# Changing a minibinder against an Ead/Ea22-like family protein

Target, an Ead/Ea22-like family protein from Enterobacteriaceae (possibly one domain of it): MTDITELAQSHELLIANGQQTADLLRHLADNEIDSDYFAVVSECESYGKETDAELSITEFALRAAGYVDALVEELEKAQETIAFQQGEIKALLSSLESRTVKLPAERFCPAEYAGSQLWSETEVWNKAITACADALRAAGFKVEAE

Starting binder, 63 residues: GPPRIRRITFEAVMKNEEDFERVAEVLERLANLARQLSPDEIESIEITVDRAERRVEMRIRRR

Predicted structure:
């Protein structure tokens, strides 16, 4: 439970940090940077060939900002999904806790009747009630005596 | 489909210290975010800084 709360706080910080970083990248792009050298080199997996593309630092910054925005959007969607699922889980748990089954009370037979038919019937009854209660609790029901 | 880019290297040499510090800072923030947000797609991100030459390099390797 603590891990879920810490994860949600971490996601909010990542979203804010991502938004701030994208803003800084766009600010960098707006304030054209003067450089002596600039290169973006990529290696294509399919051909194993490197290609040089001379992107200005402005163009690189805008593309990076767009990438960060896309990642933040995906993180926001994931966080919304988690929140929705958490709400569904809470609703299901509440519904389960409201499922209460009343079983007949256990019976008592004095020890002086040990070995009698009444004693045997009492034992069978109590074992059956216990087995039903255990099965119902395993299925998520609350069990109460009448 | 289209060829898949496996590695990208950004490399720049700045003419002044202010631009160098700004670009280096933004790249570090970008790298940290990318590692946290895309761990399954990123094998490594390395940033190399040479303050004497005001050079910054960022190498991204995809899984």
């Amino acid at each position: 439970m603590t891990d879920i709360t810490e994860l949600a706080q971490s996601h909010e910080l990542l979203i804010a940090n991502g938004q701030q970083t994208a803003d800084l990248l766009r600010h960098l792009a707006d304030n054209e940077i003067d450089s002596d050298y600039f290169a973006v080199v990529s290696e294509c997996e399919s051909y194993g060939k490197e290609t040089d593309a001379e992107l200005s630092i402005t163009e690189f910054a805008l593309r990076a900002a767009g990438y960060v925005d896309a990642l933040v959007e995906e993180l926001e969607k994931a966080q919304e999904t988690i929140a929705f699922q958490q709400g569904e889980i809470k609703a299901l748990l509440s519904s389960l806790e409201s499922r209460t089954v009343k079983l007949p009370a256990e019976r008592f037979c004095p020890a002086e009747y040990a070995g009698s038919q009444l004693w045997s019937e009492t034992e069978v009854w109590n074992k059956a009630i216990t087995a039903c209660a255990d099965a119902l609790r395993a299925a998520g029901f609350k069990v109460e005596a009448e | 489909g289209p060829p898949r880019i496996r590695r990208i290297t950004f490399e720049a040499v700045m003419k002044n210290e202010e631009d160098f510090e700004r670009v280096a800072e933004v790249l570090e923030r970008l790298a940290n975010l990318a590692r946290q947000l895309s761990p399954d797609e990123i094998e490594s991100i390395e940033i190399t800084v040479d303050r004497a030459e005001r050079r910054v390099e960022m190498r991204i390797r995809r899984r």

The site considered here included a largely nonpolar helical surface of the target, around L14, T21, L25, F60 and V68. Beside it, an acidic loop near D34 led into a strand running from D36 to C44.

Every structure and binding outcome here came from computation, and nothing was measured. Each trial altered the current lead, the best design so far. That was initially the starting binder, which had no reliably predicted binding mode.

## Trial 1

A12P + K15R gave a poorer predicted binder. Neither version docked reliably, so contacts could not explain the result. Proline lacks a backbone NH and may have disturbed the binder's first strand, but the change in the following loop came with it.

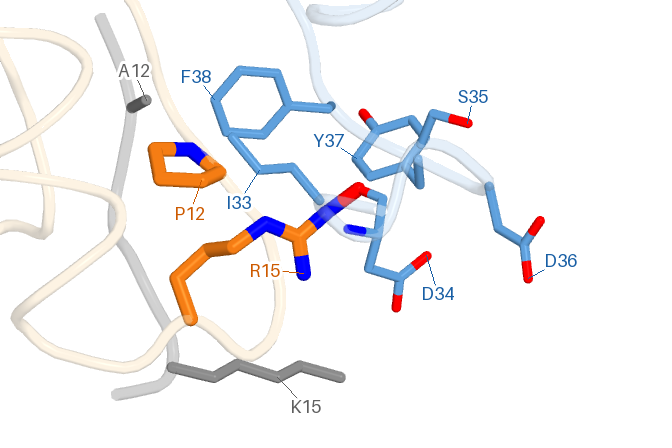
A12P and K15R near target I33 to F38, with old side chains gray, new ones orange and target residues blue. The close-ups each come from a single predicted structure, whose polar contacts are dashed; only those that persist from model to model count as bonds in the text.

## Trial 2

With R7K + D19Q, computed binding stayed about level. The first change kept a positive charge on the binder's first strand, and the second removed a negative one from its first helix. Placement remained uncertain, and the current lead stood.

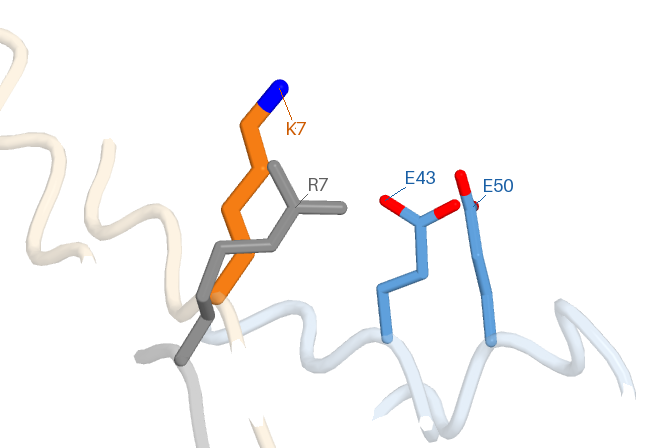
R7K with target E43 and E50.

## Trial 3

P3L + E11Y made little difference to the calculation. A leucine near the binder's N-terminus and an aromatic ring on its first strand added nonpolar surface but brought no dependable docking. Neither was kept.

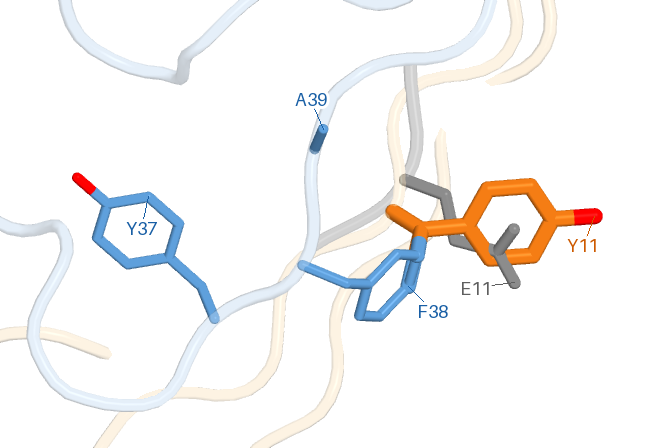
E11Y with target Y37, F38 and A39.

## Trial 4

E11K + R29S was computed to be strongly favorable and became the current lead. A well-defined complex now appeared. Binder K11 lay against target Y37 and V41, and its backbone hydrogen-bonded to A39, as in paired strands. On the binder's helix, S29 nestled against target T21 and hydrogen-bonded to it.

A small hydroxyl side chain plausibly let the helices approach more closely than arginine had, while losing E11 may have eased repulsion from the acidic target. The two effects were not separated.

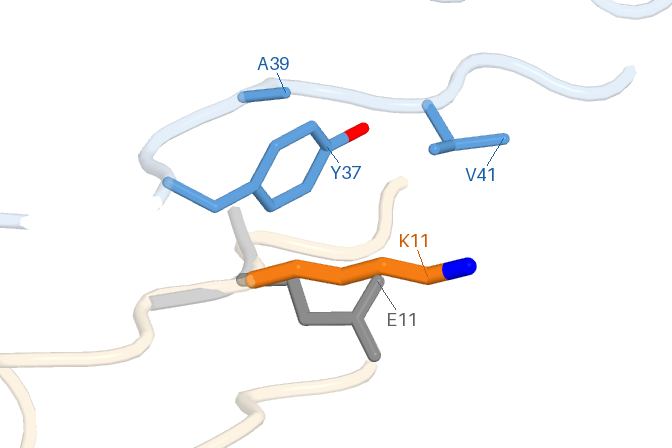
E11K with target Y37, A39 and V41.

## Trial 5

I5V + L30S was predicted to bind much worse, with no settled placement. Binder I5, in the N-terminal loop, had touched target S42, while helical L30 had rested on T21, L25 and F60. Putting a small polar group against that mostly nonpolar patch was the likelier cause, though both side chains shrank.

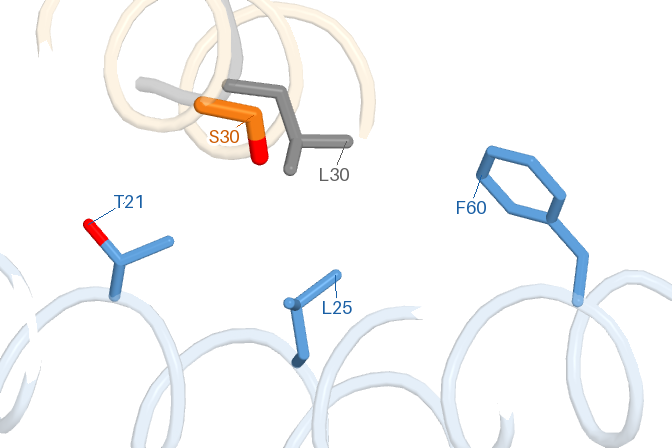
L30S with target T21, L25 and F60.

## Trial 6

Computed binding went down with R6K + M14A. Binder K6 preserved arginine's backbone hydrogen bond to target E43 and its contact with E45. Further along the same strand, M14 had reached target I33, S35 and I57, whereas alanine only grazed S35. The lost nonpolar contact may have contributed.

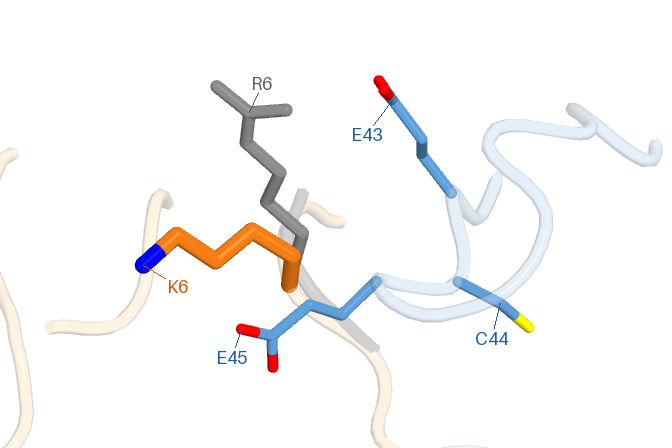
R6K with target E43, C44 and E45.

## Trial 7

M14L + A52G was disfavored by the calculation. The binder's shorter, branched leucine kept target S35 but lost I33 and I57. Binder position 52, in a loop, had no lasting target contact either way, although glycine could have loosened the fold. The cost could not be assigned to either change.

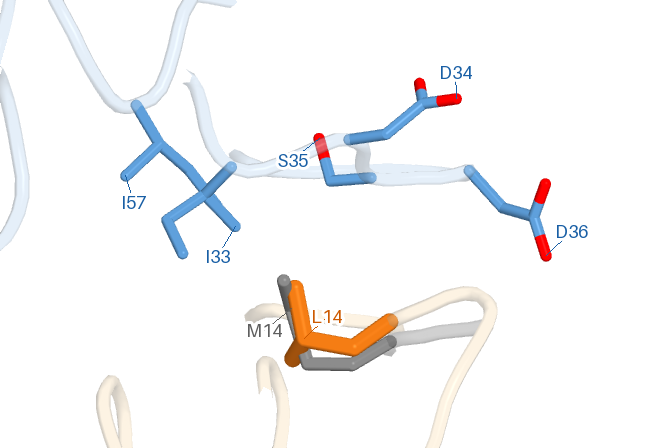
M14L with target I33 to D36 and I57.

## Trial 8

R6K + E25R was predicted to bind about as well as the current lead, which stayed. Binder position 6 again kept its contacts, and helical position 25 touched target L24 with either charge, though binder L30 lost target F60. This apparent tolerance of R6K pointed toward M14A as the liability in trial 6.

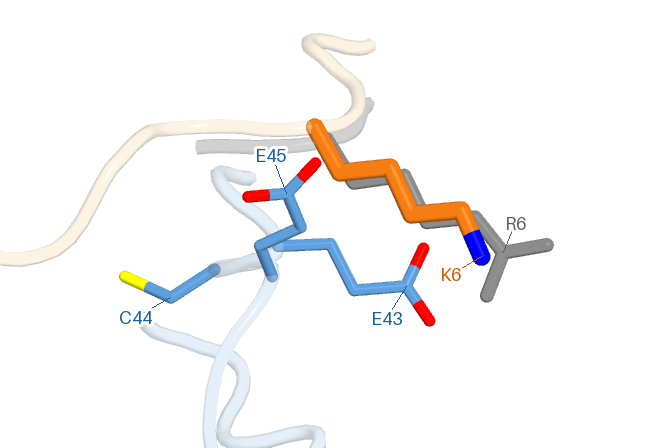
R6K beside target E43 to E45.

## Trial 9

The calculation rated R4M + L33Y unfavorable. Binder R4 had formed a salt bridge and a backbone hydrogen bond with target E45, while methionine merely brushed C44. On the helix, L33 had met target N17, G18, T21 and V68. Tyrosine kept the first two, lost T21 and V68, and reached target L14, hydrogen-bonding to its backbone. Its polar hydroxyl may have drawn the ring away from V68, but R4M clouded that reading.

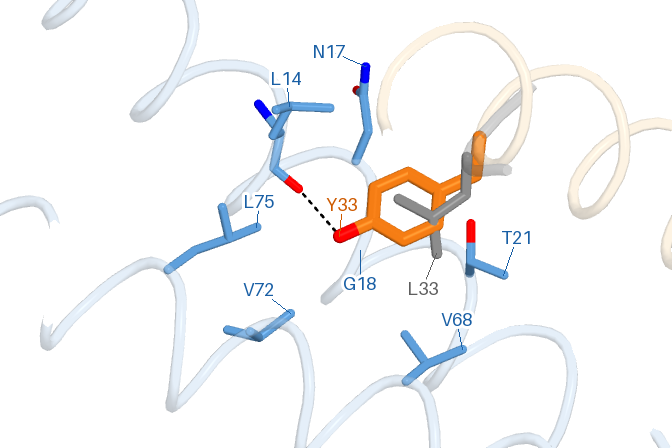
L33Y with target L14, N17, G18, T21 and V68.

## Trial 10

M14V + S29L made a far poorer predicted binder, without a reliable complex. Valine shortened the binder side chain that had reached target I33 and I57. Leucine removed the hydroxyl that had bonded to target T21 and probably crowded the gap between the helices.

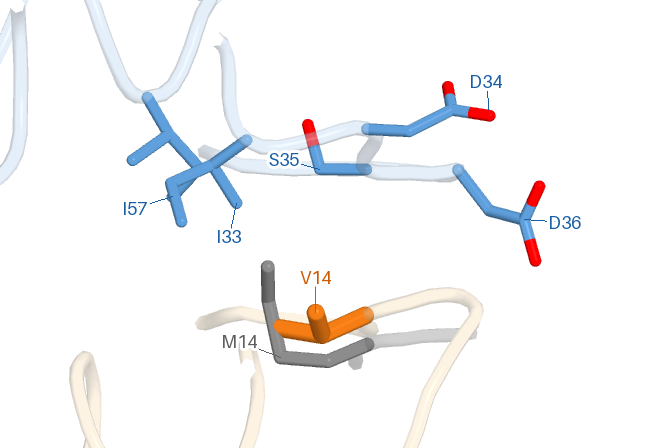
M14V with target I33 to D36 and I57.

## Trial 11

Under K15L + Q36H, computed binding fell steeply and the docking became uncertain. The binder's loop residue K15 had lain along target D34, S35 and D36, forming a salt bridge with D34 that leucine could not make. Helical Q36 had touched target L14 and hydrogen-bonded to N17, which a stiffer histidine might not reproduce. Either loss could have mattered.

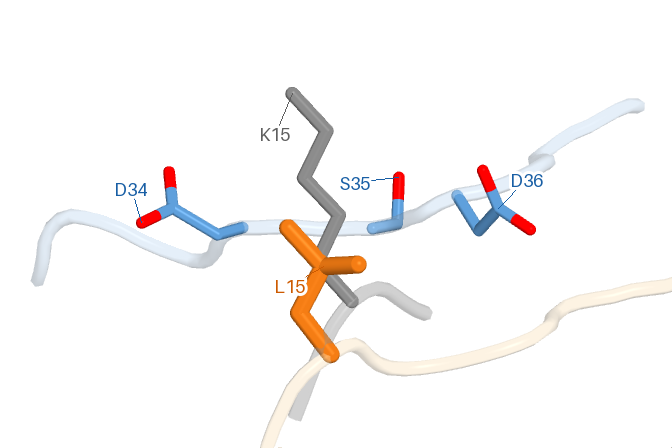
K15L with target D34, S35 and D36.

## Trial 12

M14Y + V26L was strongly disfavored by the calculation, leaving no dependable placement. Binder V26 had fitted from the helix against target L24, L25 and L28. Leucine suited that chemistry but may have been too large, as may tyrosine where binder M14 had met target I33, S35 and I57.

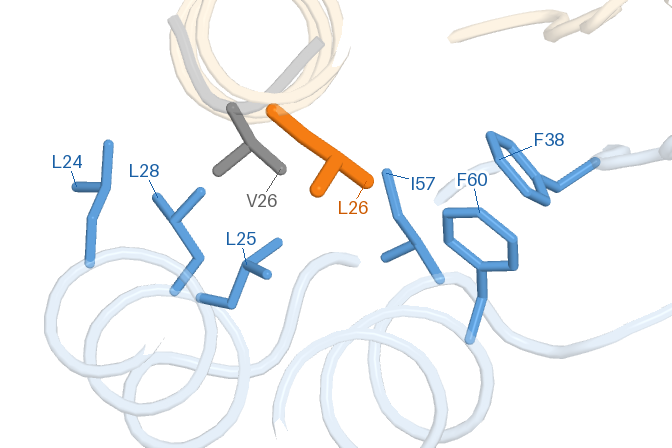
V26L with target L24, L25, L28 and F60.

## Trial 13

L33K + L37R was computed to be highly unfavorable, and the defined complex disappeared. Binder L33 had covered target G18 and V68, among others, and L37, one turn along, had rested on target L14. Burying two charges against this largely nonpolar surface would be costly, a likely explanation.

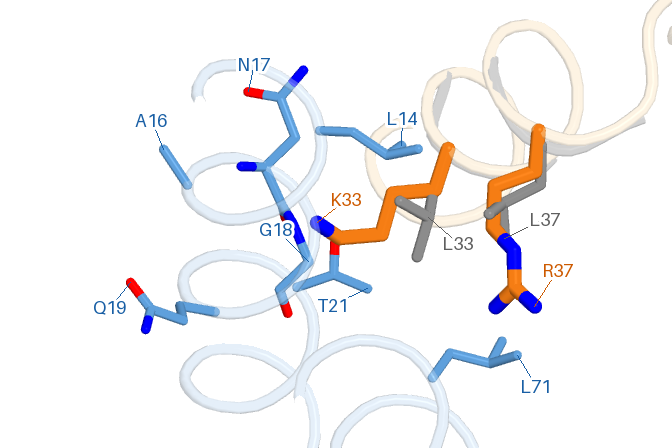
L33K and L37R, overlaid on the earlier design's pose, near target L14, N17, G18, T21 and L71.

## Trial 14

K11I + M14L was predicted to bind better, and both changes passed into the current lead. Binder I11 kept target Y37 and the backbone bond to A39 but lost V41. Binder L14 again touched only S35. Elsewhere, binder P3 gained target Y47, and K15 lost S35.

These contacts did not readily explain the gain. Because M14L had also appeared in a poorer variant, isoleucine's preference for strands was a plausible, unproven reason.

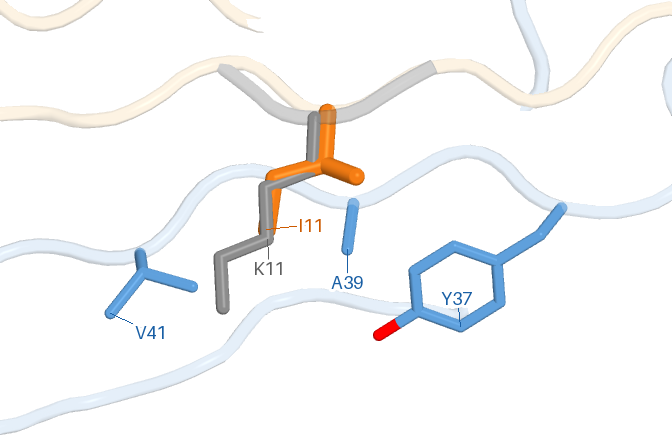
K11I with target Y37, A39 and V41.

## Trial 15

Computed binding dropped sharply with S29R + D50E, and no clear placement survived. Binder D50, on the second strand, had made no persistent target contact. Restoring arginine at 29 replaced the serine bonded to target T21, making it the likelier culprit. As with leucine, the gap seemed too tight for a large side chain.

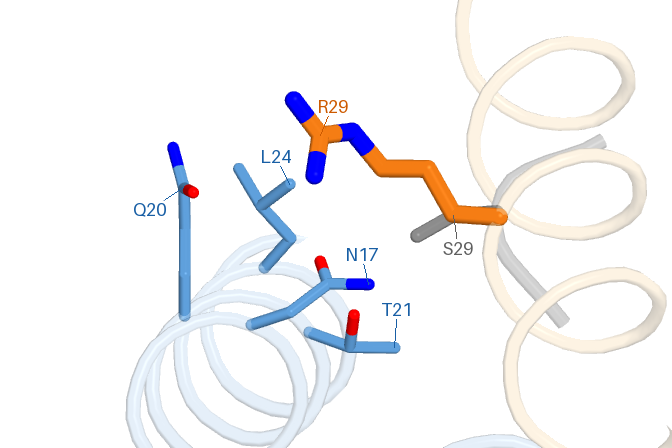
S29R with target N17, Q20, T21 and L24.

## Trial 16

R6S + L33F was favored by the calculation and became the current lead. Binder S6 kept the backbone pairing with target E43 and added a hydrogen bond to that residue's backbone, while giving up E45. Binder F33 retained target G18 and V68, trading N17 and T21 for the nonpolar L14 and L71. Unlike tyrosine, it brought a ring with no hydroxyl to accommodate, which probably suited this patch.

Binder I5 also picked up target S42, L37 reached L71, and S29 added a backbone hydrogen bond to T21. Binder R4 lost its links to target E45, suggesting they were dispensable. Neither change was tested alone.

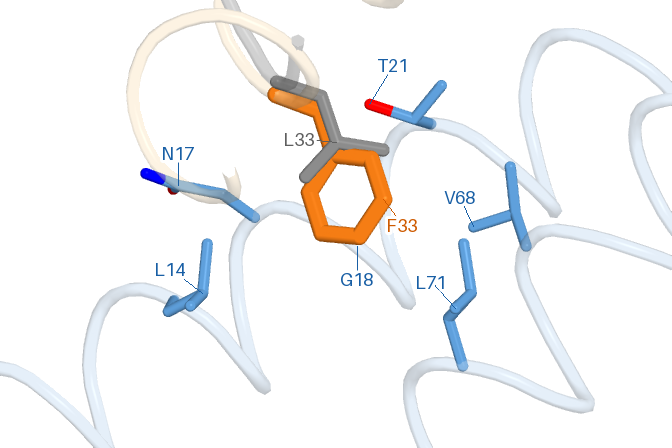
L33F with target L14, N17, G18, T21, V68 and L71.

## What the target wants

The best design carried R6S + E11I + M14L + R29S + L33F. It was a far better predicted binder than the start, with a confidently modelled interface.

Final binder: GPPRISRITFIAVLKNEEDFERVAEVLESLANFARQLSPDEIESIEITVDRAERRVEMRIRRR

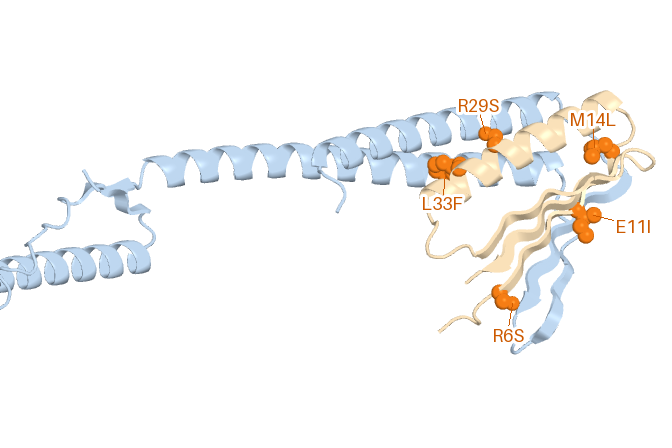
The whole final complex, with the target pale blue, the binder pale orange and changed side chains as orange spheres.

The predictions favored pairing a binder strand with the target's strand, through backbone hydrogen bonds from binder positions 6, 7, 9, 11 and 13. Isoleucine at 11 against target Y37, and methionine or leucine at 14, suited this arrangement. Binder R7 and K15 supplied positive charges for target E43 and D36.

On the binder's helix, they favored a small hydroxyl side chain at 29 beside target T21, with glutamine at 36 for target N17. Nonpolar residues covered the rest: binder V26 against target L24, L25 and L28, binder L30 against T21, and binder F33 and L37 against the patch around target L14 and L71.

Since all changes came in pairs, the warnings remain inferences. The predictions argued against bulk at binder 26 or 29, polar or charged groups at 30, 33 or 37, much smaller or aromatic residues at 14, and loss of the charge at 15.